Researcher: The target is a DUF2218 domain-containing protein from Alphaproteobacteria.

Target sequence: MTDATETQRAVAEVRTAHAKRYMGQLCKHFAHKVPAELEETSGVVRFPFGTLHARAEDDRLILEVEATPENLARIEEVTASHLVRFAFREEIAIDWRPA

Starting nanobody, numbered sequentially: QVQLVESGGGLVQAGGSLRLSCAASGFTGTILLEAWYRQAPGKEREWVAAITRFGGTTRYADSVKGRFTISRDNAKNTVYLQMNSLKPEDTAVYYCNVQMLDDYARIIMYWGQGTQVTVSA

Predicted structure:
């Protein structure tokens, strides 16, 4: 049984040739609102409700979120909905799995 | 303007089932997810289940996993909570909830009026 205040982790692997661009768009979009860090192949966004880590590879974007059970759906949806908007020229699949 | 209307609550014996409905209207922004919360007498409101708008991913509190199912009918703009194998501990006011993200990355929540679920031993 998971304590409601304990964080859980979820990971999504997004197949795309544009991982660096999407990661940059995610981090830069939120940097005006919350603490965010962006490097060439990695990024971090610290929402009030959880933390998003991104890592860009040539053919995929690795997304990892950490949040309480209640907040996991929120950070997953915020991440996925923005990424889909940035990826308007292609269809991407975002499937979250426990880490 | 924004309205969330719950229905389907009532009195049921332990082991029984109920299906809650929540009709939503008046939303003009992008909804992140819909959720159900509940509040038992003398306790804080607690999260029960959520369904995301993108992908329709469902998540559940541990106390209801395997017994409750959240779903959405987009044509009716209605969210459901199917509650099976009900226990007296499930007795609470159940609230429909819609969540949006504001310009400061904060979660904005809209609440329905609540519907009473009472599970007798």
């Amino acid at each position: 049984m998971t304590d409601a205040t304990e964080t859980q982790r979820a990971v999504a692997e997004v197949r795309t040739a544009h991982a660096k661009r999407y990661m940059g768009q995610l981090c830069k979009h939120f940097a005006h609102k919350v603490p965010a860090e962006l490097e060439e192949t990695s990024g971090v966004v610290r929402f009030p409700f959880g933390t998003l880590h991104a890592r860009a590879e040539d053919d995929r974007l690795i997304l990892e979120v950490e949040a309480t059970p209640e907040n996991l759906a929120r950070i997953e949806e915020v991440t996925a909905s923005h990424l889909v908007r940035f990826a308007f020229r292609e269809e991407i699949a975002i499937d979250w799995r426990p880490a | 303007q924004v309205q969330l209307v719950e229905s389907g609550g009532g009195l049921v014996q332990a082991g029984g089932s109920l299906r809650l409905s929540c009709a939503a209207s008046g939303f003009t922004g992008t909804i992140l997810l819909e959720a159900w919360y509940r509040q038992a007498p003398g306790k804080e409101r607690e999260w029960v289940a959520a369904i995301t708008r993108f992908g329709g991913t469902t998540r559940y509190a541990d106390s209801v996993k395997g017994r409750f199912t959240i779903s959405r009918d987009n044509a009716k703009n209605t969210v459901y909570l199917q509650m099976n194998s009900l226990k007296p501990e499930d007795t609470a006011v159940y609230y429909c909830n819609v969540q949006m993200l504001d310009d400061y990355a904060r979660i904005i929540m809209y609440w329905g009026q609540g519907t009473q679920v009472t599970v007798s031993a």

Modeller: Every structure and binding outcome here is a prediction; nothing is measured.

Researcher: In the binder's CDR2, Phe54 touches target Ala80 and Val84 and hydrogen-bonds through backbone to Glu77. Binder Arg59 meets target Leu72 and Ala73 and salt-bridges Glu76. Does Phe54→Trp + Arg59→Ile make the binder stickier?

Modeller: No, it is predicted to be far less sticky, with no reliable binding arrangement. Isoleucine cannot form the salt bridge and tryptophan may crowd the helix; either could be responsible.

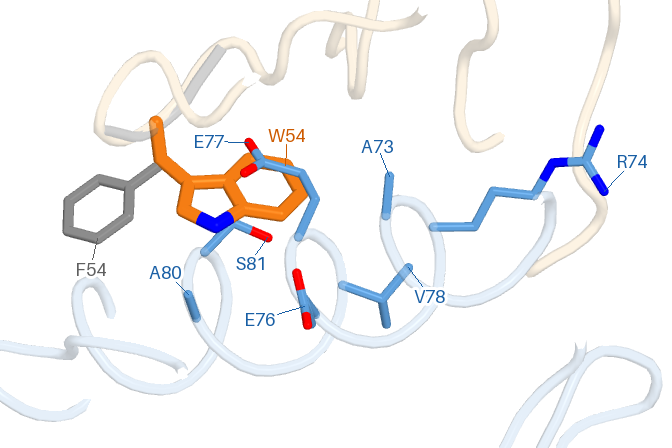
Phe54→Trp overlaid on the earlier pose near target Glu77 and Ala80, with old side chain gray, new orange and target residues blue. In every panel, a dashed line is a polar contact in that particular model; only those that persist from model to model count as bonds in the text.

Researcher: In CDR1, Ile31 grazes target Glu77, and Leu33 rests on target Ala73 and Arg74. Could Ile31→Phe + Leu33→Ala cost some grip?

Modeller: No, the predicted grip stays about the same. Phe31 leans on target Glu77 while Ala33 loses contact, perhaps an even trade. The start remains the working design.

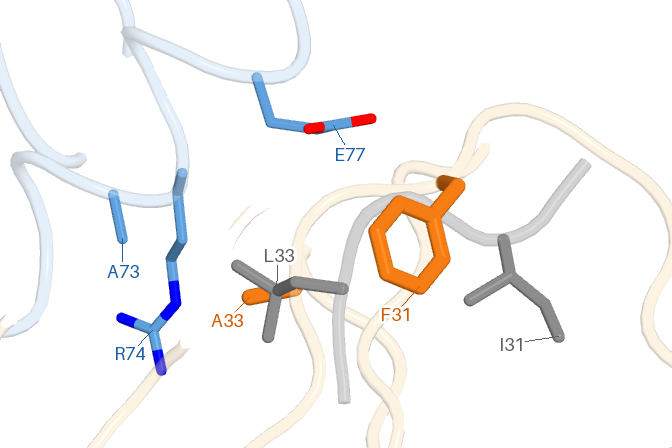
Ile31→Phe + Leu33→Ala beside target Ala73, Arg74 and Glu77.

Researcher: CDR2's Thr57 brushes target Glu76, and CDR3's Ala105 just reaches target Lys33, Val34, Phe47, Pro48 and Phe49. Does Thr57→Ile + Ala105→Val make a weaker binder?

Modeller: Stronger, in fact, by prediction, and it becomes the working design. Ile57 meets target Trp96, Val105 nestles against target Lys33, Val34, Phe47 and Phe49, and binder Thr52 gains a hydrogen bond to target Glu77. Both larger side chains plausibly bury more hydrophobic surface.

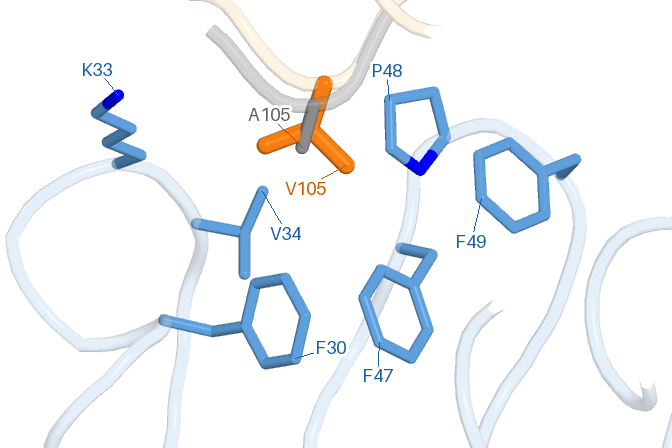
Ala105→Val among target Lys33, Val34, Phe47 and Phe49.

Researcher: Binder Leu32 lies against target Arg74, Glu77 and Val78, and Val105 occupies that hydrophobic patch. How would you classify Leu32→Gln + Val105→Gly?

Modeller: Strongly affinity-reducing in the prediction. Both new residues hardly reach the target, and hydrogen bonds to its Glu77 and Lys33 disappear. Losing two nonpolar contacts together is the likely cause.

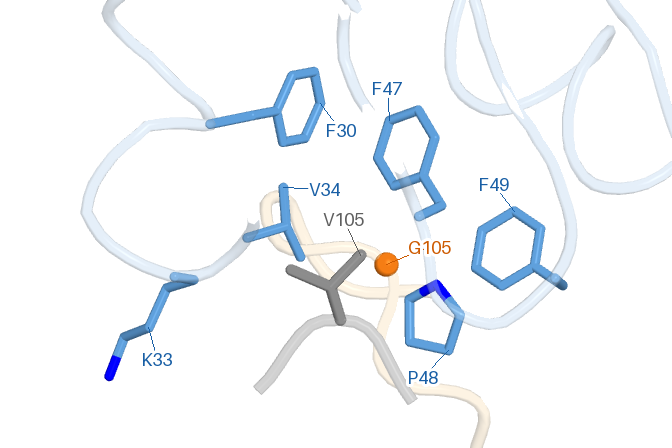
Val105→Gly near target Phe30, Phe47 and Phe49.

Researcher: Binder Arg53 skims target Glu77. In CDR3, Leu101 touches target Phe49 and Val78, and Ile107 touches target Phe49 and Arg74. Is Arg53→Tyr + Leu101→Val + Ile107→Val enhancing, neutral or detrimental?

Modeller: Detrimental to predicted affinity. Tyr53 stays peripheral, Val101 only grazes target Val78, and Val107 keeps only target Phe49. The valines seem too short to span these gaps.

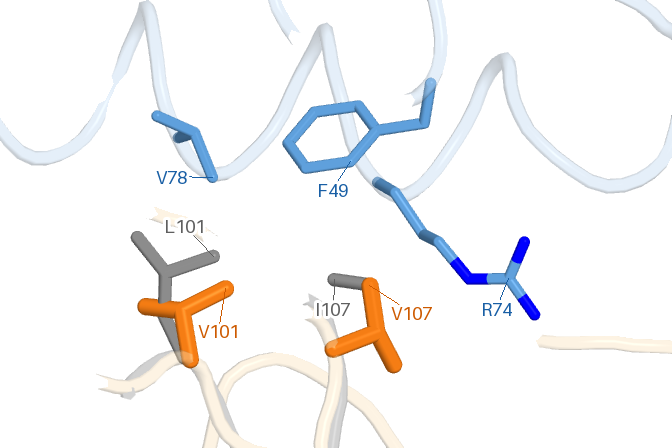
Leu101→Val + Ile107→Val near target Phe49, Arg74 and Val78.

Researcher: Binder Thr52 sits on target Ala73 and Glu77, hydrogen-bonding the latter; Arg53 is peripheral, and Ile57 touches target Trp96. Does Thr52→Ile + Arg53→Ser + Ile57→Lys hold the target more firmly?

Modeller: No, far less firmly in the model, which finds no convincing pose. Ile52 lacks the hydroxyl and Lys57 puts charge at a hydrophobic contact; either might matter.

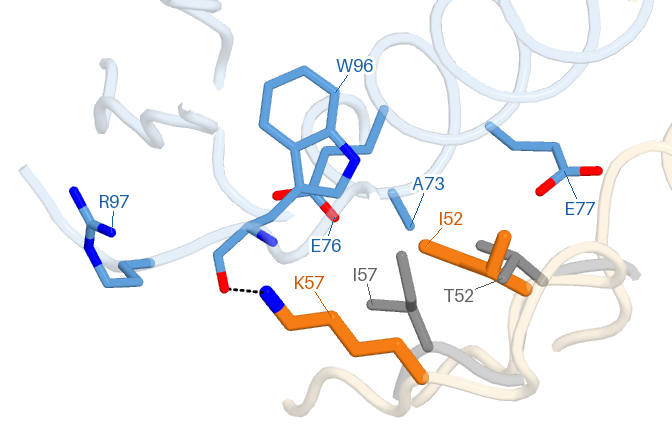
Thr52→Ile + Ile57→Lys near target Ala73, Glu77 and Trp96.

Researcher: Binder Asp103 has a backbone hydrogen bond to target Lys33, Arg53 skims target Glu77, and Leu101 spans target Phe49 and Val78. Is Arg53→Trp + Leu101→Met + Asp103→Gln stickier?

Modeller: No, about equally sticky as predicted, so it is not kept. Met101 retains target Val78, while Trp53 and Gln103 make only glancing contact. The bonds from binder positions 52 and 103 vanish, and the contacts don't explain why that costs nothing.

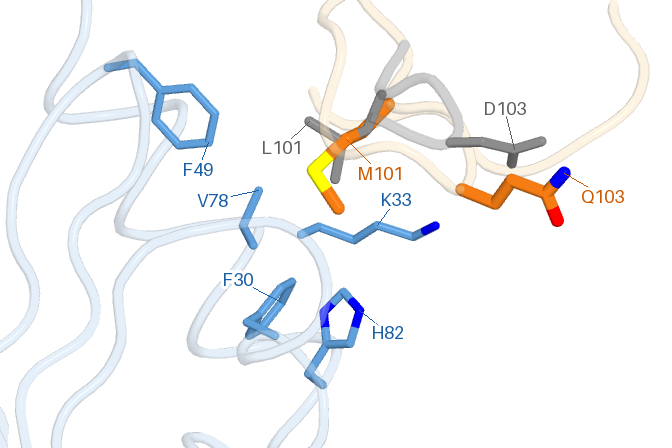
Leu101→Met + Asp103→Gln near target Lys33, Phe49 and Val78.

Researcher: CDR1's Thr30 has no lasting contact, while Phe54 covers target Ala80 and Val84. Could Thr30→Pro + Phe54→Ala loosen the grip?

Modeller: No, the computed grip is much as before, and the working design stands. Pro30 stays clear, and Ala54 keeps the backbone bond to target Glu77, suggesting the ring is dispensable.

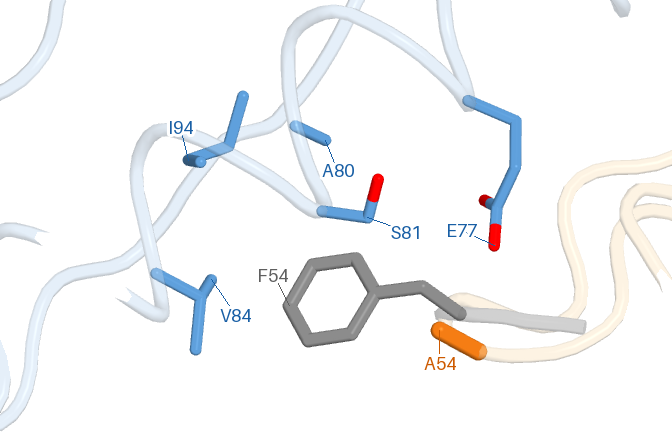
Phe54→Ala beside target Glu77, Ala80 and Val84.

Researcher: Binder Leu32 and Thr52 both touch target Glu77, and Val105 sits by target Phe47 and Phe49. Would Leu32→Thr + Thr52→Trp + Val105→Ile weaken binding?

Modeller: Yes, a much weaker binder is predicted, without a dependable pose. Tryptophan may not fit where threonine meets the helix, though the other substitutions could contribute.

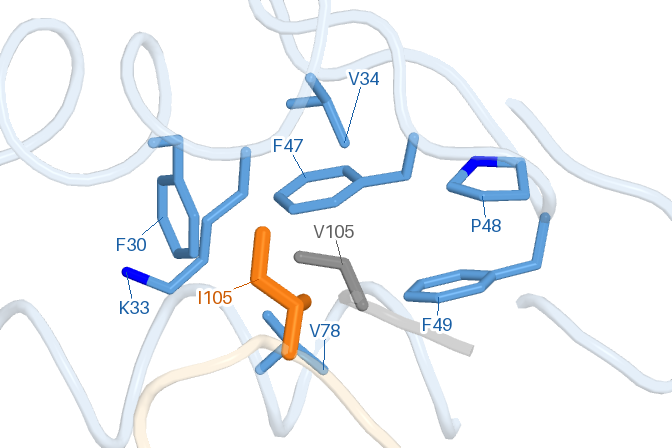
Val105→Ile among target Phe30, Val34, Phe47 and Phe49.

Researcher: Neither Gly55 in CDR2 nor Tyr104 in CDR3 steadily touches the target. How would you classify Gly55→Leu + Tyr104→Asp?

Modeller: Affinity-enhancing by prediction, so this is the new working design. Leu55 rests on target Ala80 and makes a backbone hydrogen bond to Glu77. Asp104 salt-bridges target Lys33, although binder Asp103 loses its bond there. Added packing and charge pairing may both help.

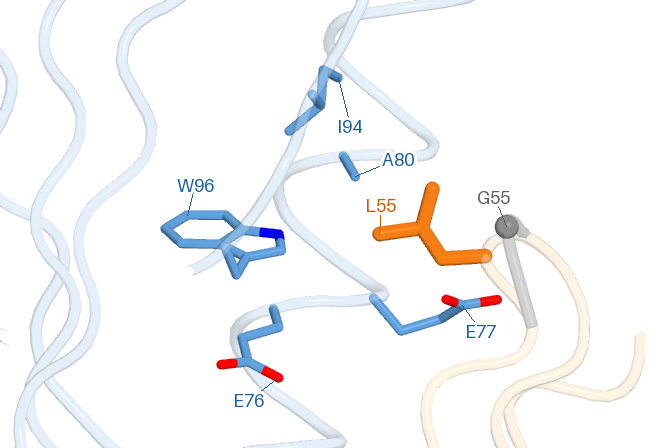
Gly55→Leu near target Glu77, Ala80 and Trp96.

Researcher: Binder Glu34 and Arg106 lack steady contacts, and Arg53 now has a backbone bond to target Glu77. What is the effect of Glu34→Met + Arg53→Ser + Arg106→Glu?

Modeller: Neutral for predicted affinity, and not carried forward. Met34 and Glu106 stay off the target, and Ser53 keeps the bond, which presumably needs no particular side chain.

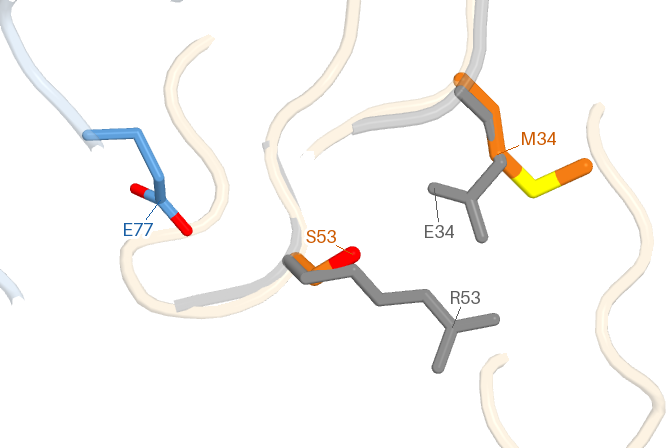
Glu34→Met + Arg53→Ser, shown with target Glu77.

Researcher: CDR2's Ala50 just brushes target Ala73, and Asp104 pairs with target Lys33. Does Ala50→Leu + Asp104→Glu bind more firmly?

Modeller: No, much less firmly, the model says. Glu104 keeps the salt bridge. Leu50 presses on target Ala73, but binder Leu33 and Thr52 lose that residue, and Leu33 also leaves target Arg74. The added bulk probably props its neighbours away from the helix.

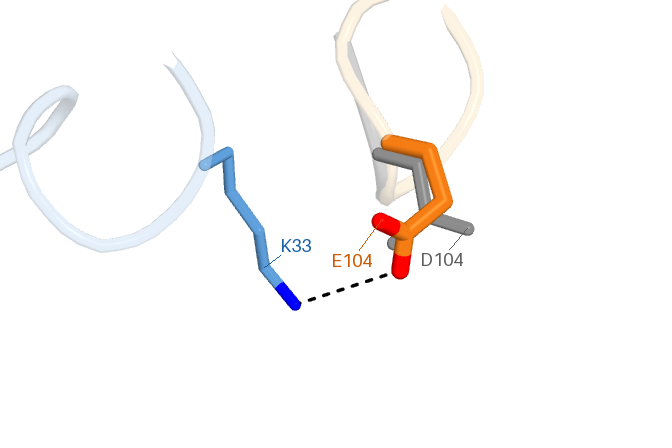
Asp104→Glu beside target Lys33.

Researcher: Binder Leu33 lies on target Ala73 and Arg74, and CDR3's Gln99 hydrogen-bonds that arginine. Is Leu33→Glu + Gln99→Lys stickier?

Modeller: No, far less sticky in the prediction. Glu33 salt-bridges target Arg74, but Lys99 brings a positive charge right beside it, and framework Tyr37 loses target Glu70. Repulsion and the cost of burying charges may outweigh the new pair.

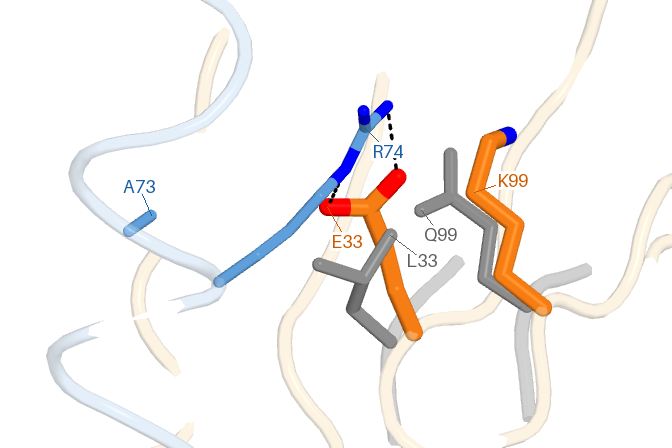
Leu33→Glu + Gln99→Lys near target Ala73 and Arg74.

Researcher: With Leu33 in that same spot and Leu55 on target Ala80, could Leu33→Tyr + Leu55→Phe cost some grip?

Modeller: Yes, the predicted grip loosens greatly. Tyr33 hydrogen-bonds the backbone of target Glu70, and Phe55 spreads over target Glu77, Ala80, Ser81 and Val84. Yet binder Tyr37 loses its bond to target Arg74, and binder Arg53 its bond to target Glu77. The rings may unseat the binder despite their new contacts.

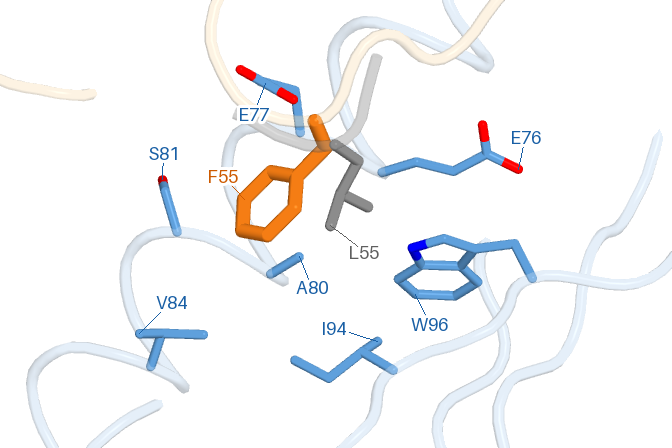
Leu55→Phe near target Glu77, Ala80, Ser81 and Val84.

Researcher: CDR1's Gly29 and Thr30 sit off the target, while Phe54 now touches target Ala80, Ser81 and Val84. Does Gly29→Glu + Thr30→Pro + Phe54→Ala make a weaker binder?

Modeller: Not weaker; it is predicted stronger and becomes the working design. Glu29 and Pro30 make no steady contact, Ala54 keeps only its backbone bond, and Ile57 gains target Glu76 as a few other contacts fade. This doesn't explain the gain. The latter two substitutions were neutral earlier, so Glu29 or the changed background may matter.

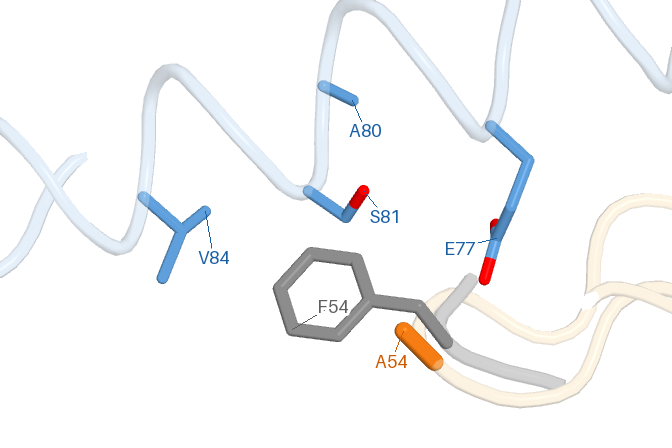
Phe54→Ala near target Glu77, Ala80, Ser81 and Val84.

Researcher: Binder Leu32 touches target Glu77 and Val78, and Thr52 touches target Ala73 and hydrogen-bonds Glu77. How would you classify Leu32→Asp + Thr52→Arg?

Modeller: Sharply affinity-reducing as modelled, with no credible pose. Aspartate would face the target's acidic Glu77, and arginine may be too large for threonine's place.

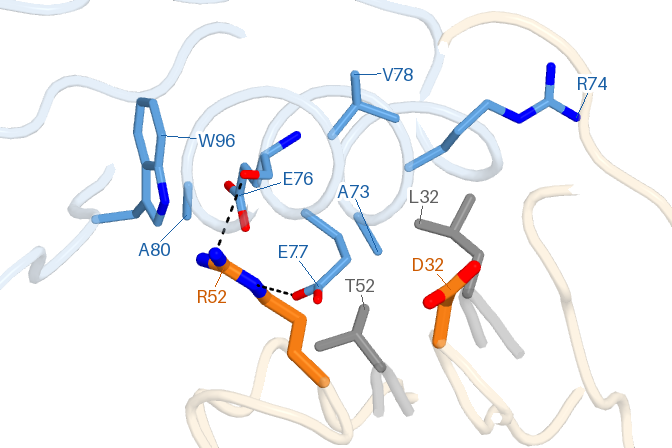
Leu32→Asp + Thr52→Arg near target Ala73, Glu77 and Val78.

Researcher: Take those same two helix contacts, plus Asp103, again backbone-bonded to target Lys33. What is the effect of Leu32→Glu + Thr52→Asn + Asp103→Tyr?

Modeller: Highly detrimental by prediction; again no pose is trustworthy. Glu32 could repel target Glu77, and asparagine may not reproduce threonine's fit, but the causes cannot be separated.

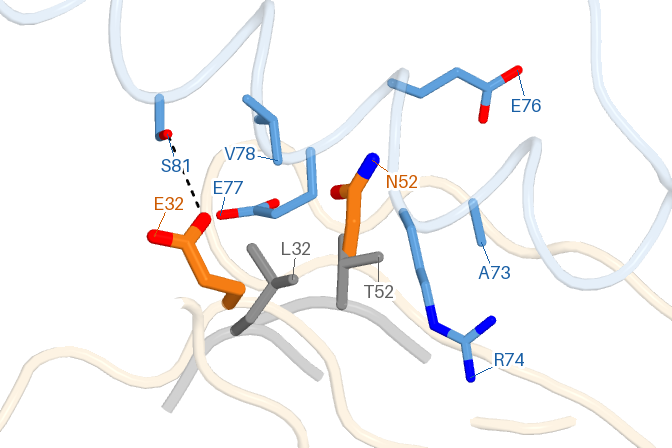
Leu32→Glu + Thr52→Asn near target Ala73, Glu77 and Val78.

Researcher: Binder Arg53 grazes target Glu77, while Arg59 lies along target Leu72 and Ala73 and pairs with Glu76. Does Arg53→Ser + Arg59→Ile hold the target more firmly?

Modeller: No, far less firmly in the prediction. Ser53 stays marginal, Ile59 keeps only target Ala73, and framework Tyr37 and Trp47 lose packing on target Glu70 and Pro69, respectively. Since Ser53 appeared in a neutral variant, losing Arg59 and its salt bridge is the likelier cause.

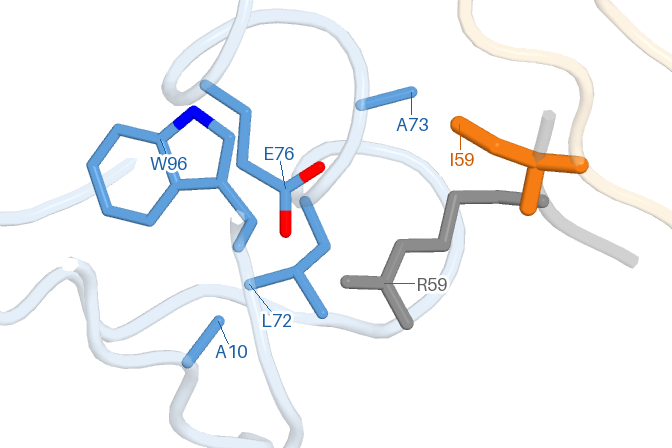
Arg59→Ile near target Leu72, Ala73 and Glu76.

Researcher: Which design is best overall?

Modeller: The working design, carrying Gly29→Glu + Thr30→Pro + Phe54→Ala + Gly55→Leu + Thr57→Ile + Tyr104→Asp + Ala105→Val. It is predicted to bind far better than the start, with a confidently modelled interface.

Final sequence: QVQLVESGGGLVQAGGSLRLSCAASGFTEPILLEAWYRQAPGKEREWVAAITRALGITRYADSVKGRFTISRDNAKNTVYLQMNSLKPEDTAVYYCNVQMLDDDVRIIMYWGQGTQVTVSA

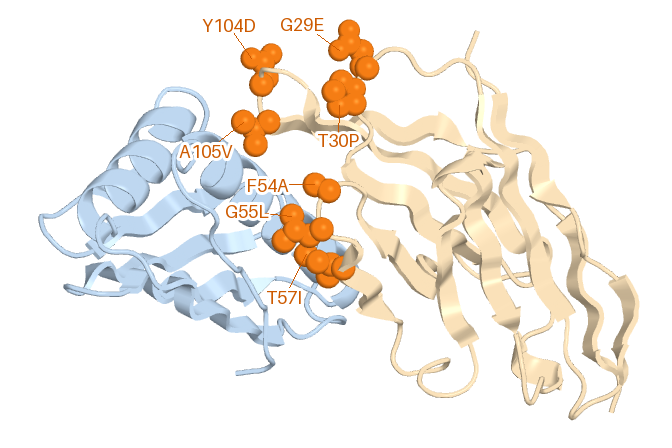
The final complex, target pale blue and binder pale orange, with side chains that differ from the start as orange spheres.

Researcher: What does this target want from a binder?

Modeller: Along the target helix from Pro69 to Ala80, the predictions favor nonpolar Leu32 and Leu55, small hydroxyl-bearing Thr52, and CDR2 backbone bonds to target Glu77. They favor positive Arg59 opposite target Glu76, uncharged Gln99 bonding target Arg74, and Ile57 nearby, with framework Tyr37 and Trp47 covering target Glu70.

At the target's patch around Phe47 and Phe49, they favor hydrophobic CDR3 side chains with enough reach, such as Leu101, Val105 and Ile107, with acidic Asp104 facing target Lys33. Binder position 53 and the ring at 54 look flexible in what they accept.

They disfavor polar residues at binder position 32, replacing Thr52 or Arg59, extra bulk at 33 or 50, and positive charge beside target Arg74. Because substitutions always came in groups, each single-position preference remains an inference.